# Sequence changes in a nanobody designed against 6-carboxy-5,6,7,8-tetrahydropterin synthase

The target was 6-carboxy-5,6,7,8-tetrahydropterin synthase from Spirochaetota.

Target sequence: MHSLMVKKDFIASHYLIGGDWGNESRPHAHRYVLELVLGGRTLNRHNYLVDIVEVEEVLTSLALRFKDKLLNELPEFEGQNPSIELFSRILCSAISERIAEVRISSLSVTLWENDSAWARYDISRE

Starting nanobody, numbered sequentially along the chain: QVQLVESGGGLVQPGGSLRLSCAASGSISDARLVGWYRQAPGEQRESVASMTSRGNTGYADSVKGRFTISRDNAKNTVALQMNSLKPEDTAVYYCHALYERRGENVSYWGQGTQVTVSS

In silico complex, binder last:
């Protein structure tokens, strides 16, 4: 099994709803770090799992979608708390829709909201 | 919950063409990924073609330029057009669909259809 990790960071804001969250109930910013791991069993004839430039373009596009936004206002989060659990799923799903490489049998997104907290969502294609 | 049924396999001479079709009992437009795998005797199953929900396609190096995956959402089918067939394309071909159900990814597979390329 081969693995490739590519990461991207961006700043976005959110607030939590439906409870007593203290300061989290007011808009506040996080520096999110998105770590994408792509897995596969074989390499191409040039010993690459995937074209990393293509992967970086996908991550850049998603970072621009969310950068400097209030996540609660985006349609992806309408009516829901923008937790890193939900956000990592949204990101992993969006990446999976853009990468058709047949050698990629798995995708994993780890999303950090600070230096100590992350959530992860995995997709197996097999 | 979703049934996939392949058709269109058979015996063909090298250089010939076949079109495989996969009928789905559930909505194929809701699938995150659809694709075709193949398995020759004594070998591992390999992905040969895929299509994402956005319409992005991928192909194994061994079939690029010869095989084309397509999807017909109205007929609820996925197809694989196979041109310039070679003996090494001989395998059982399986239709595959990946869905998201309640936050989990679920794969469905067809029973397979035999493709044999020989003179």

All structures and effects described here are computed predictions, and none has been tested experimentally.

## D30N and S107N

The likely effect of D30N with S107N was stronger binding, and this mutant became the parent sequence. In CDR3, S107 had hydrogen-bonded to the backbone of target E126. N107 kept that bond, added one to the target S124 backbone and lay against R125 and E126. CDR1 position 30 made no lasting contact in either form. The longer reach of the amide at 107 may explain the gain, but neither change was tested alone.

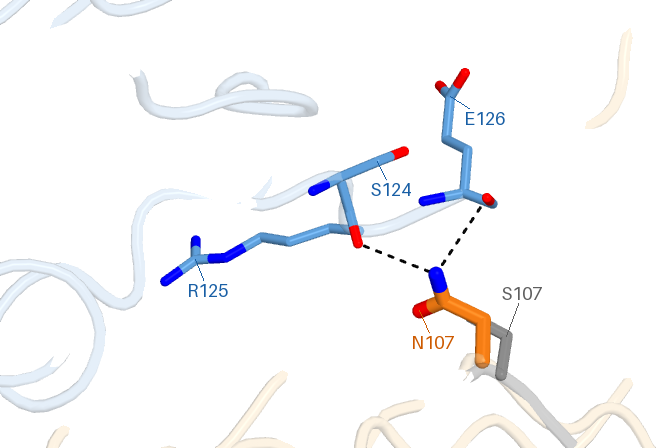
S107N beside target S124, R125 and E126, with the old side chain in gray, the new one in orange and target residues in blue. Here and below, any dashes link polar atoms that lie close in one sampled model; a bond that most other predictions lack is treated as absent in the text.

## Y59H and E104P

The Y59H/E104P mutant's predicted affinity decreased, and the parent sequence was kept. CDR2 position 59 only grazed target V102 in either form, while CDR3 position 104 lost its faint contact with target Y121. Binder S53 gained a hydrogen bond to target E97, and binder N56 lost contact with target R98. Proline may have constrained CDR3 unfavorably, although its effect was not isolated.

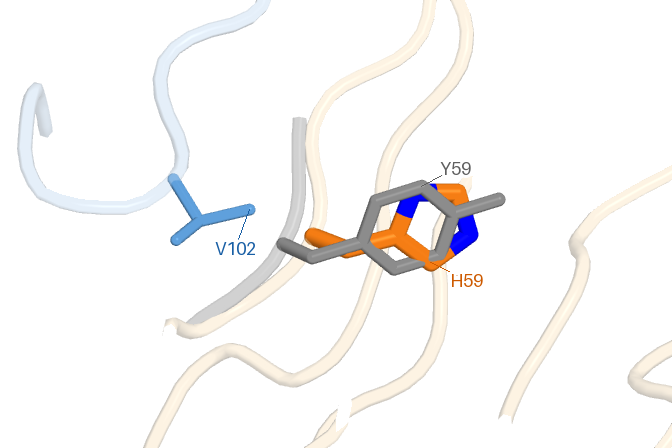
Y59H beside target V102.

## N105T

Following N105T, modelled binding was essentially unaltered, and the change was not retained. This CDR3 residue stayed against target I123 but lost its hydrogen bond to target Y121, suggesting that this bond alone contributed little.

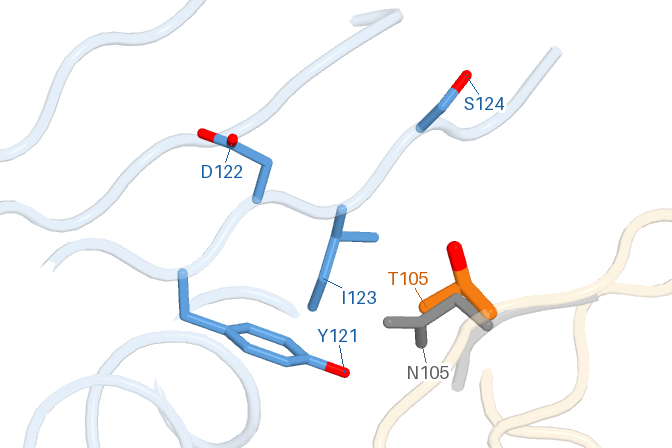
N105T beside target residues Y121 to S124.

## N107Y

Once N107Y was in the sequence, predicted affinity was far lower, so N107 stayed. Tyrosine bonded to the target S124 backbone and rested against S124 and R125, but lost both the hydrogen bond and the packing with E126. Serine and asparagine had each bonded to that terminal residue, which the bulky ring was probably ill placed to do.

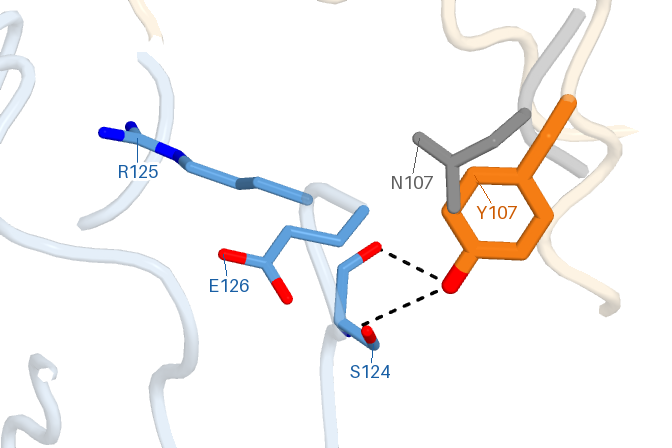
N107Y beside target S124, R125 and E126.

## R32G

On this prediction, R32G made binding stronger, and it entered the parent sequence. In CDR1, R32 had formed a salt bridge with target E97, which glycine scarcely reached. The contacts did not explain the gain, though relief of crowding or greater loop freedom was possible.

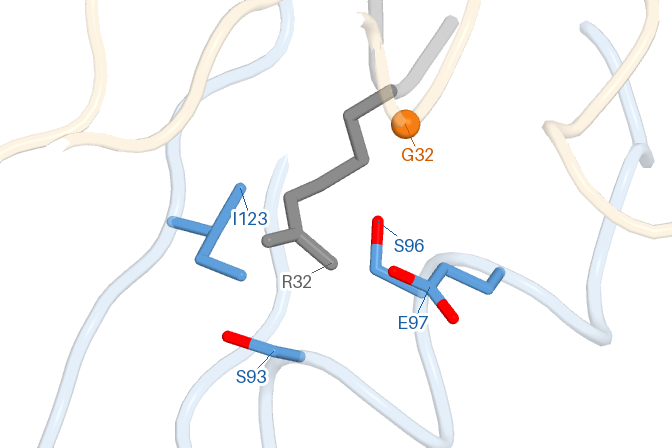
R32G beside target S93, S96, E97 and I123.

## E104R

The E104R mutant showed predicted parity with the parent sequence and was set aside. Both side chains merely brushed target Y121, so the reversed charge apparently had little to act on.

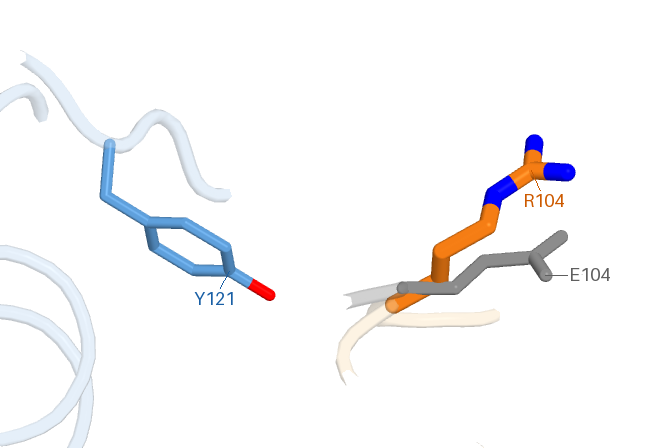
E104R beside target Y121.

## Y59F and N105F

With Y59F and N105F together, binding was predicted to be neither stronger nor weaker, and neither was kept. Position 59 remained marginal to target V102. F105 lay against target S93, Y121 and I123 but could not form asparagine's side-chain hydrogen bond to Y121. Wider packing may have offset that loss.

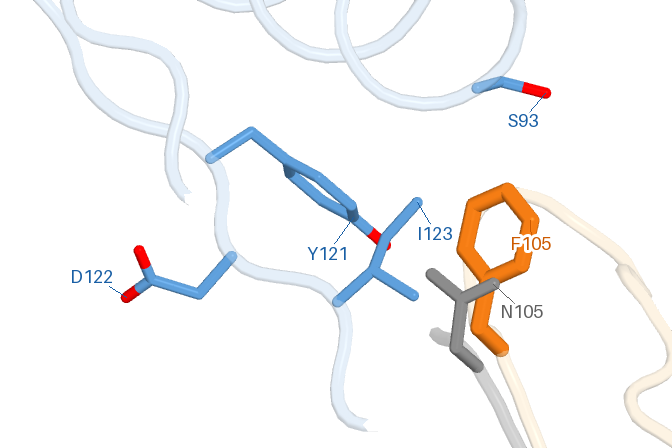
N105F beside target S93, Y121, D122 and I123.

## G58K

The G58K mutant's predicted affinity decreased sharply, and it was discarded. In CDR2, G58 had made light contact with target A100 and V102. The mutant could not be placed reliably on the target, so its contacts were unknown. There may have been no room for a long, charged side chain against this loop.

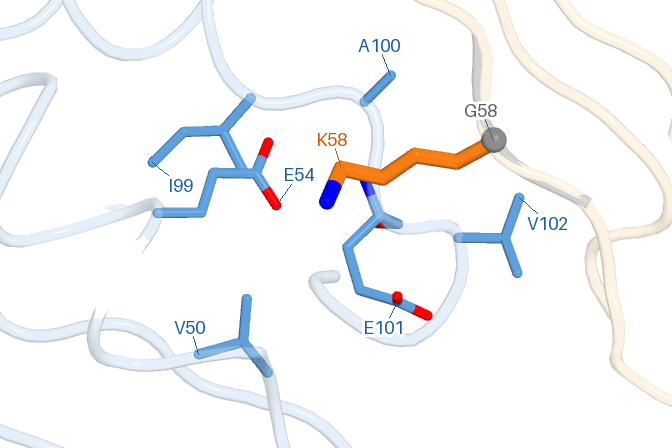
G58K, laid onto the parent sequence's pose, beside target V50, E54 and I99 to V102.

## G103Y

Following G103Y, computed binding was about the same, and glycine was retained. Like glycine, tyrosine at this CDR3 position only skimmed target R89 and Y121. New backbone hydrogen bonds, from binder R102 to target R89 and binder N105 to target Y121, brought no net benefit.

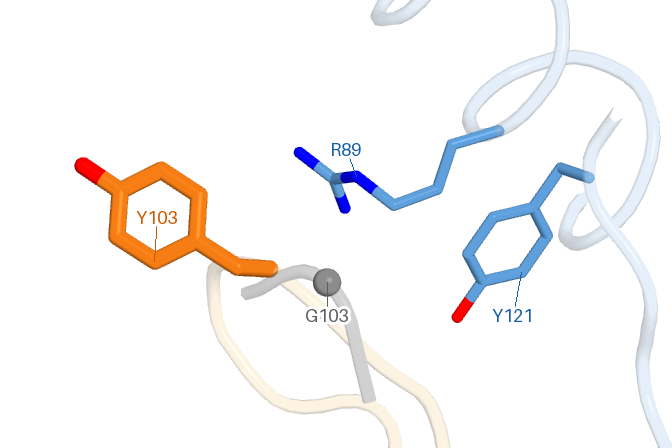
G103Y beside target R89 and Y121.

## L33T

With L33T in the sequence, expected affinity was lower, and the change was dropped. In CDR1, L33 had rested against target R125, whereas threonine made only glancing contact with R125 and S96. The shorter side chain probably left arginine's aliphatic stem less covered. A new hydrogen bond from binder N56 to the target R98 backbone did not compensate.

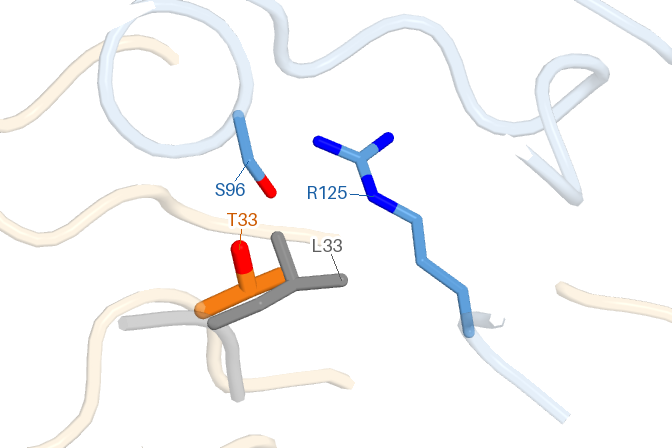
L33T beside target S96 and R125.

## N105H

According to the prediction, N105H strengthened binding, and it joined the parent sequence. Asparagine had bonded to target Y121 and lain against I123. Histidine hydrogen-bonded to target S93 and Y121, added a backbone hydrogen bond to Y121, and fitted against all three residues. Its polar ring probably succeeded by combining broad packing with hydrogen bonding, which neither threonine nor phenylalanine had done.

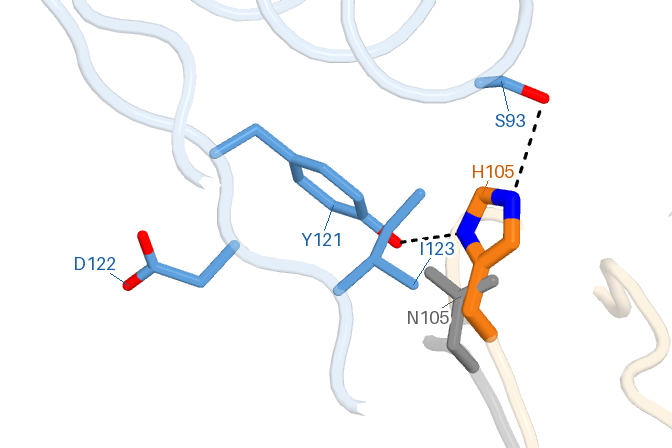
N105H beside target S93, Y121, D122 and I123.

## L33Y

The L33Y mutant was at predicted parity and was not carried forward. Unlike threonine, tyrosine preserved the packing with target R125, and it also reached A100. Binder N56 gained a bond to the target R98 backbone and binder H96 met R125, while binder S47 and N107 lost packing with target V102 and E126, respectively. These shifts may have cancelled out.

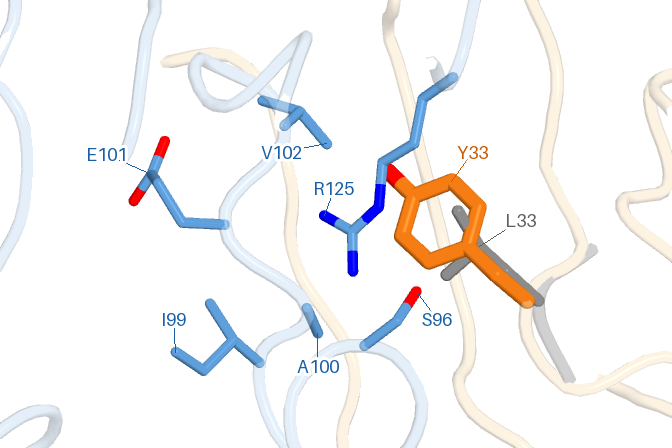
L33Y beside target S96, I99 to V102, and R125.

## Y59E

Y59E likely made binding neither stronger nor weaker, and tyrosine stayed. Glutamate was just as peripheral to target V102, consistent with a position that contributed little to the interface.

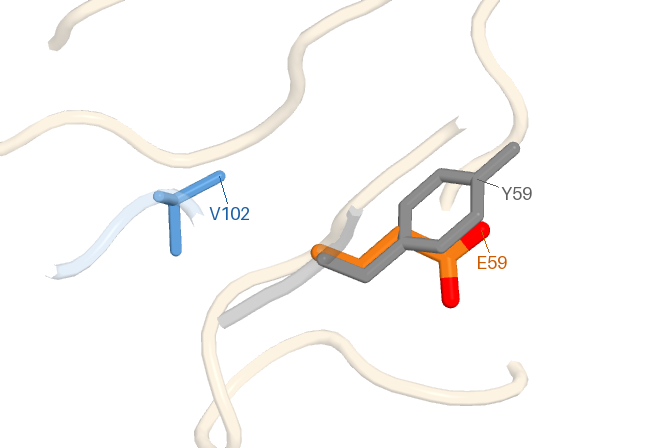
Y59E beside target V102.

## G103K

The G103K mutant's predicted affinity was maintained, and the parent sequence stood. In that sequence, the G103 backbone hydrogen-bonded to target Y121. Lysine lost this bond and lay against target R89, where added contact may have balanced the repulsion between positive charges.

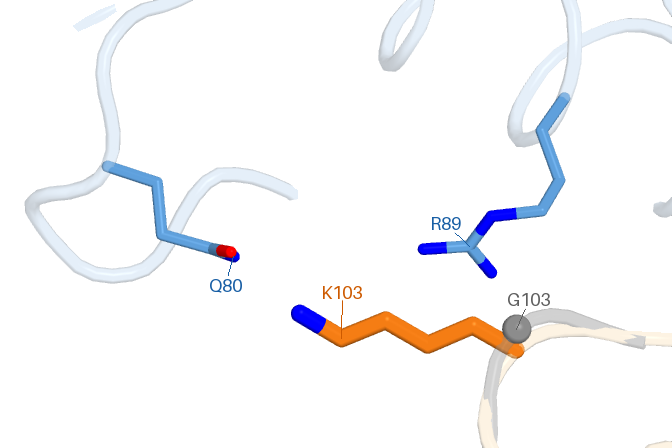
G103K beside target Q80 and R89.

## R54K

Following R54K, modelled binding was effectively unaltered, and the change was not adopted. This conservative CDR2 replacement preserved both the packing with target E97 and R98 and the positive charge near R98. Binder N56 gained a hydrogen bond to the R98 backbone without evident benefit.

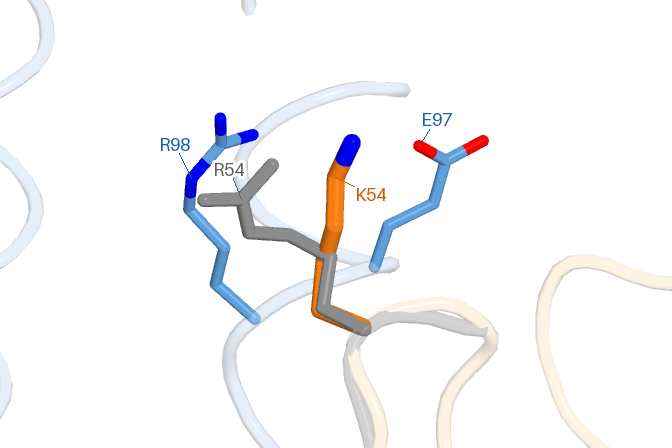
R54K beside target E97 and R98.

## R54H

With R54H in place, predicted affinity was about unchanged, so arginine remained. Histidine removed the like-charge pairing with target R98, stayed against it, and hydrogen-bonded to both R98 and the E97 backbone, but lost packing with E97. Binder T52 and N56 also gained contacts with R98. The contacts did not explain why this seemingly better match gave no advantage.

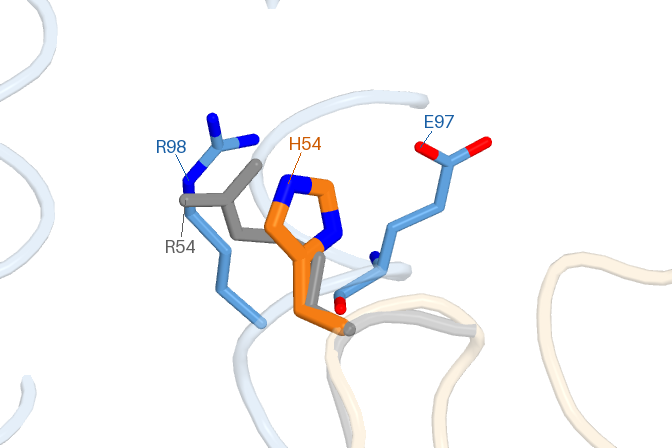
R54H beside target E97 and R98.

## E100R

On this prediction, E100R made no real difference to binding, and it was not kept. In CDR3, E100 had formed a salt bridge with target R89 and a hydrogen bond to S93. Arginine instead lay against target E97 and formed a salt bridge with it, while binder S53 gained a hydrogen bond to E97. One ion pair apparently substituted for another on this helix.

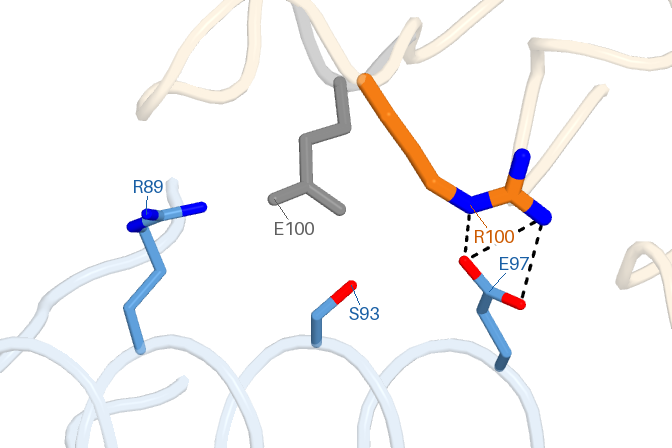
E100R beside target R89, S93 and E97.

## G103D

The G103D mutant gave predicted parity and was set aside. Aspartate exchanged glycine's backbone bond to target Y121 for a salt bridge with target R89, and the binder R102 backbone also bonded to R89. Because lysine had fared similarly, charge at position 103 seemed to matter little.

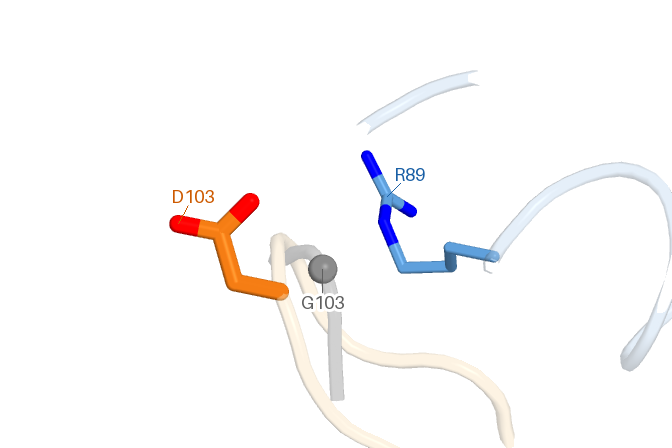
G103D beside target R89.

## Final design and target preferences

The best design carried D30N, R32G, N105H and S107N. It had a confidently modelled interface and was predicted to bind far better than the starting nanobody.

Final sequence: QVQLVESGGGLVQPGGSLRLSCAASGSISNAGLVGWYRQAPGEQRESVASMTSRGNTGYADSVKGRFTISRDNAKNTVALQMNSLKPEDTAVYYCHALYERRGEHVNYWGQGTQVTVSS

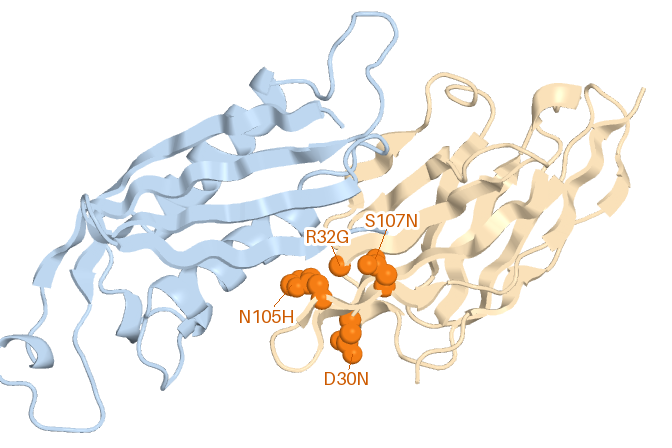
The whole final complex, with the target in pale blue, the binder in pale orange and side chains that differ from the start as orange spheres.

The predictions favored close, polar contact with the target's C-terminal stretch, Y121 to E126. Binder position 105 did best with histidine, a ring able to pack and hydrogen-bond between this strand and helical S93. Position 107 did best with asparagine, a compact amide that reached the S124 and E126 backbone. Position 33 needed enough bulk to cover target R125, as leucine and tyrosine provided. Glycine was preferred to arginine at 32 and to lysine at 58.

Several supporting contacts were never varied. Binder Y37 and H96 bonded to the target R125 backbone, S50 and T52 bonded to the backbone of target A100 and E97, and binder D61 paired with target R103. Framework S47 and W109 lay against target V102 and E126.

Binder positions 54, 59, 100, 103 and 104 tolerated changes of charge, and new salt bridges at 100 and 103 brought no predicted gain. The predictions argued most strongly against tyrosine at 107 and lysine at 58, and also against threonine at 33 and the Y59H/E104P pair.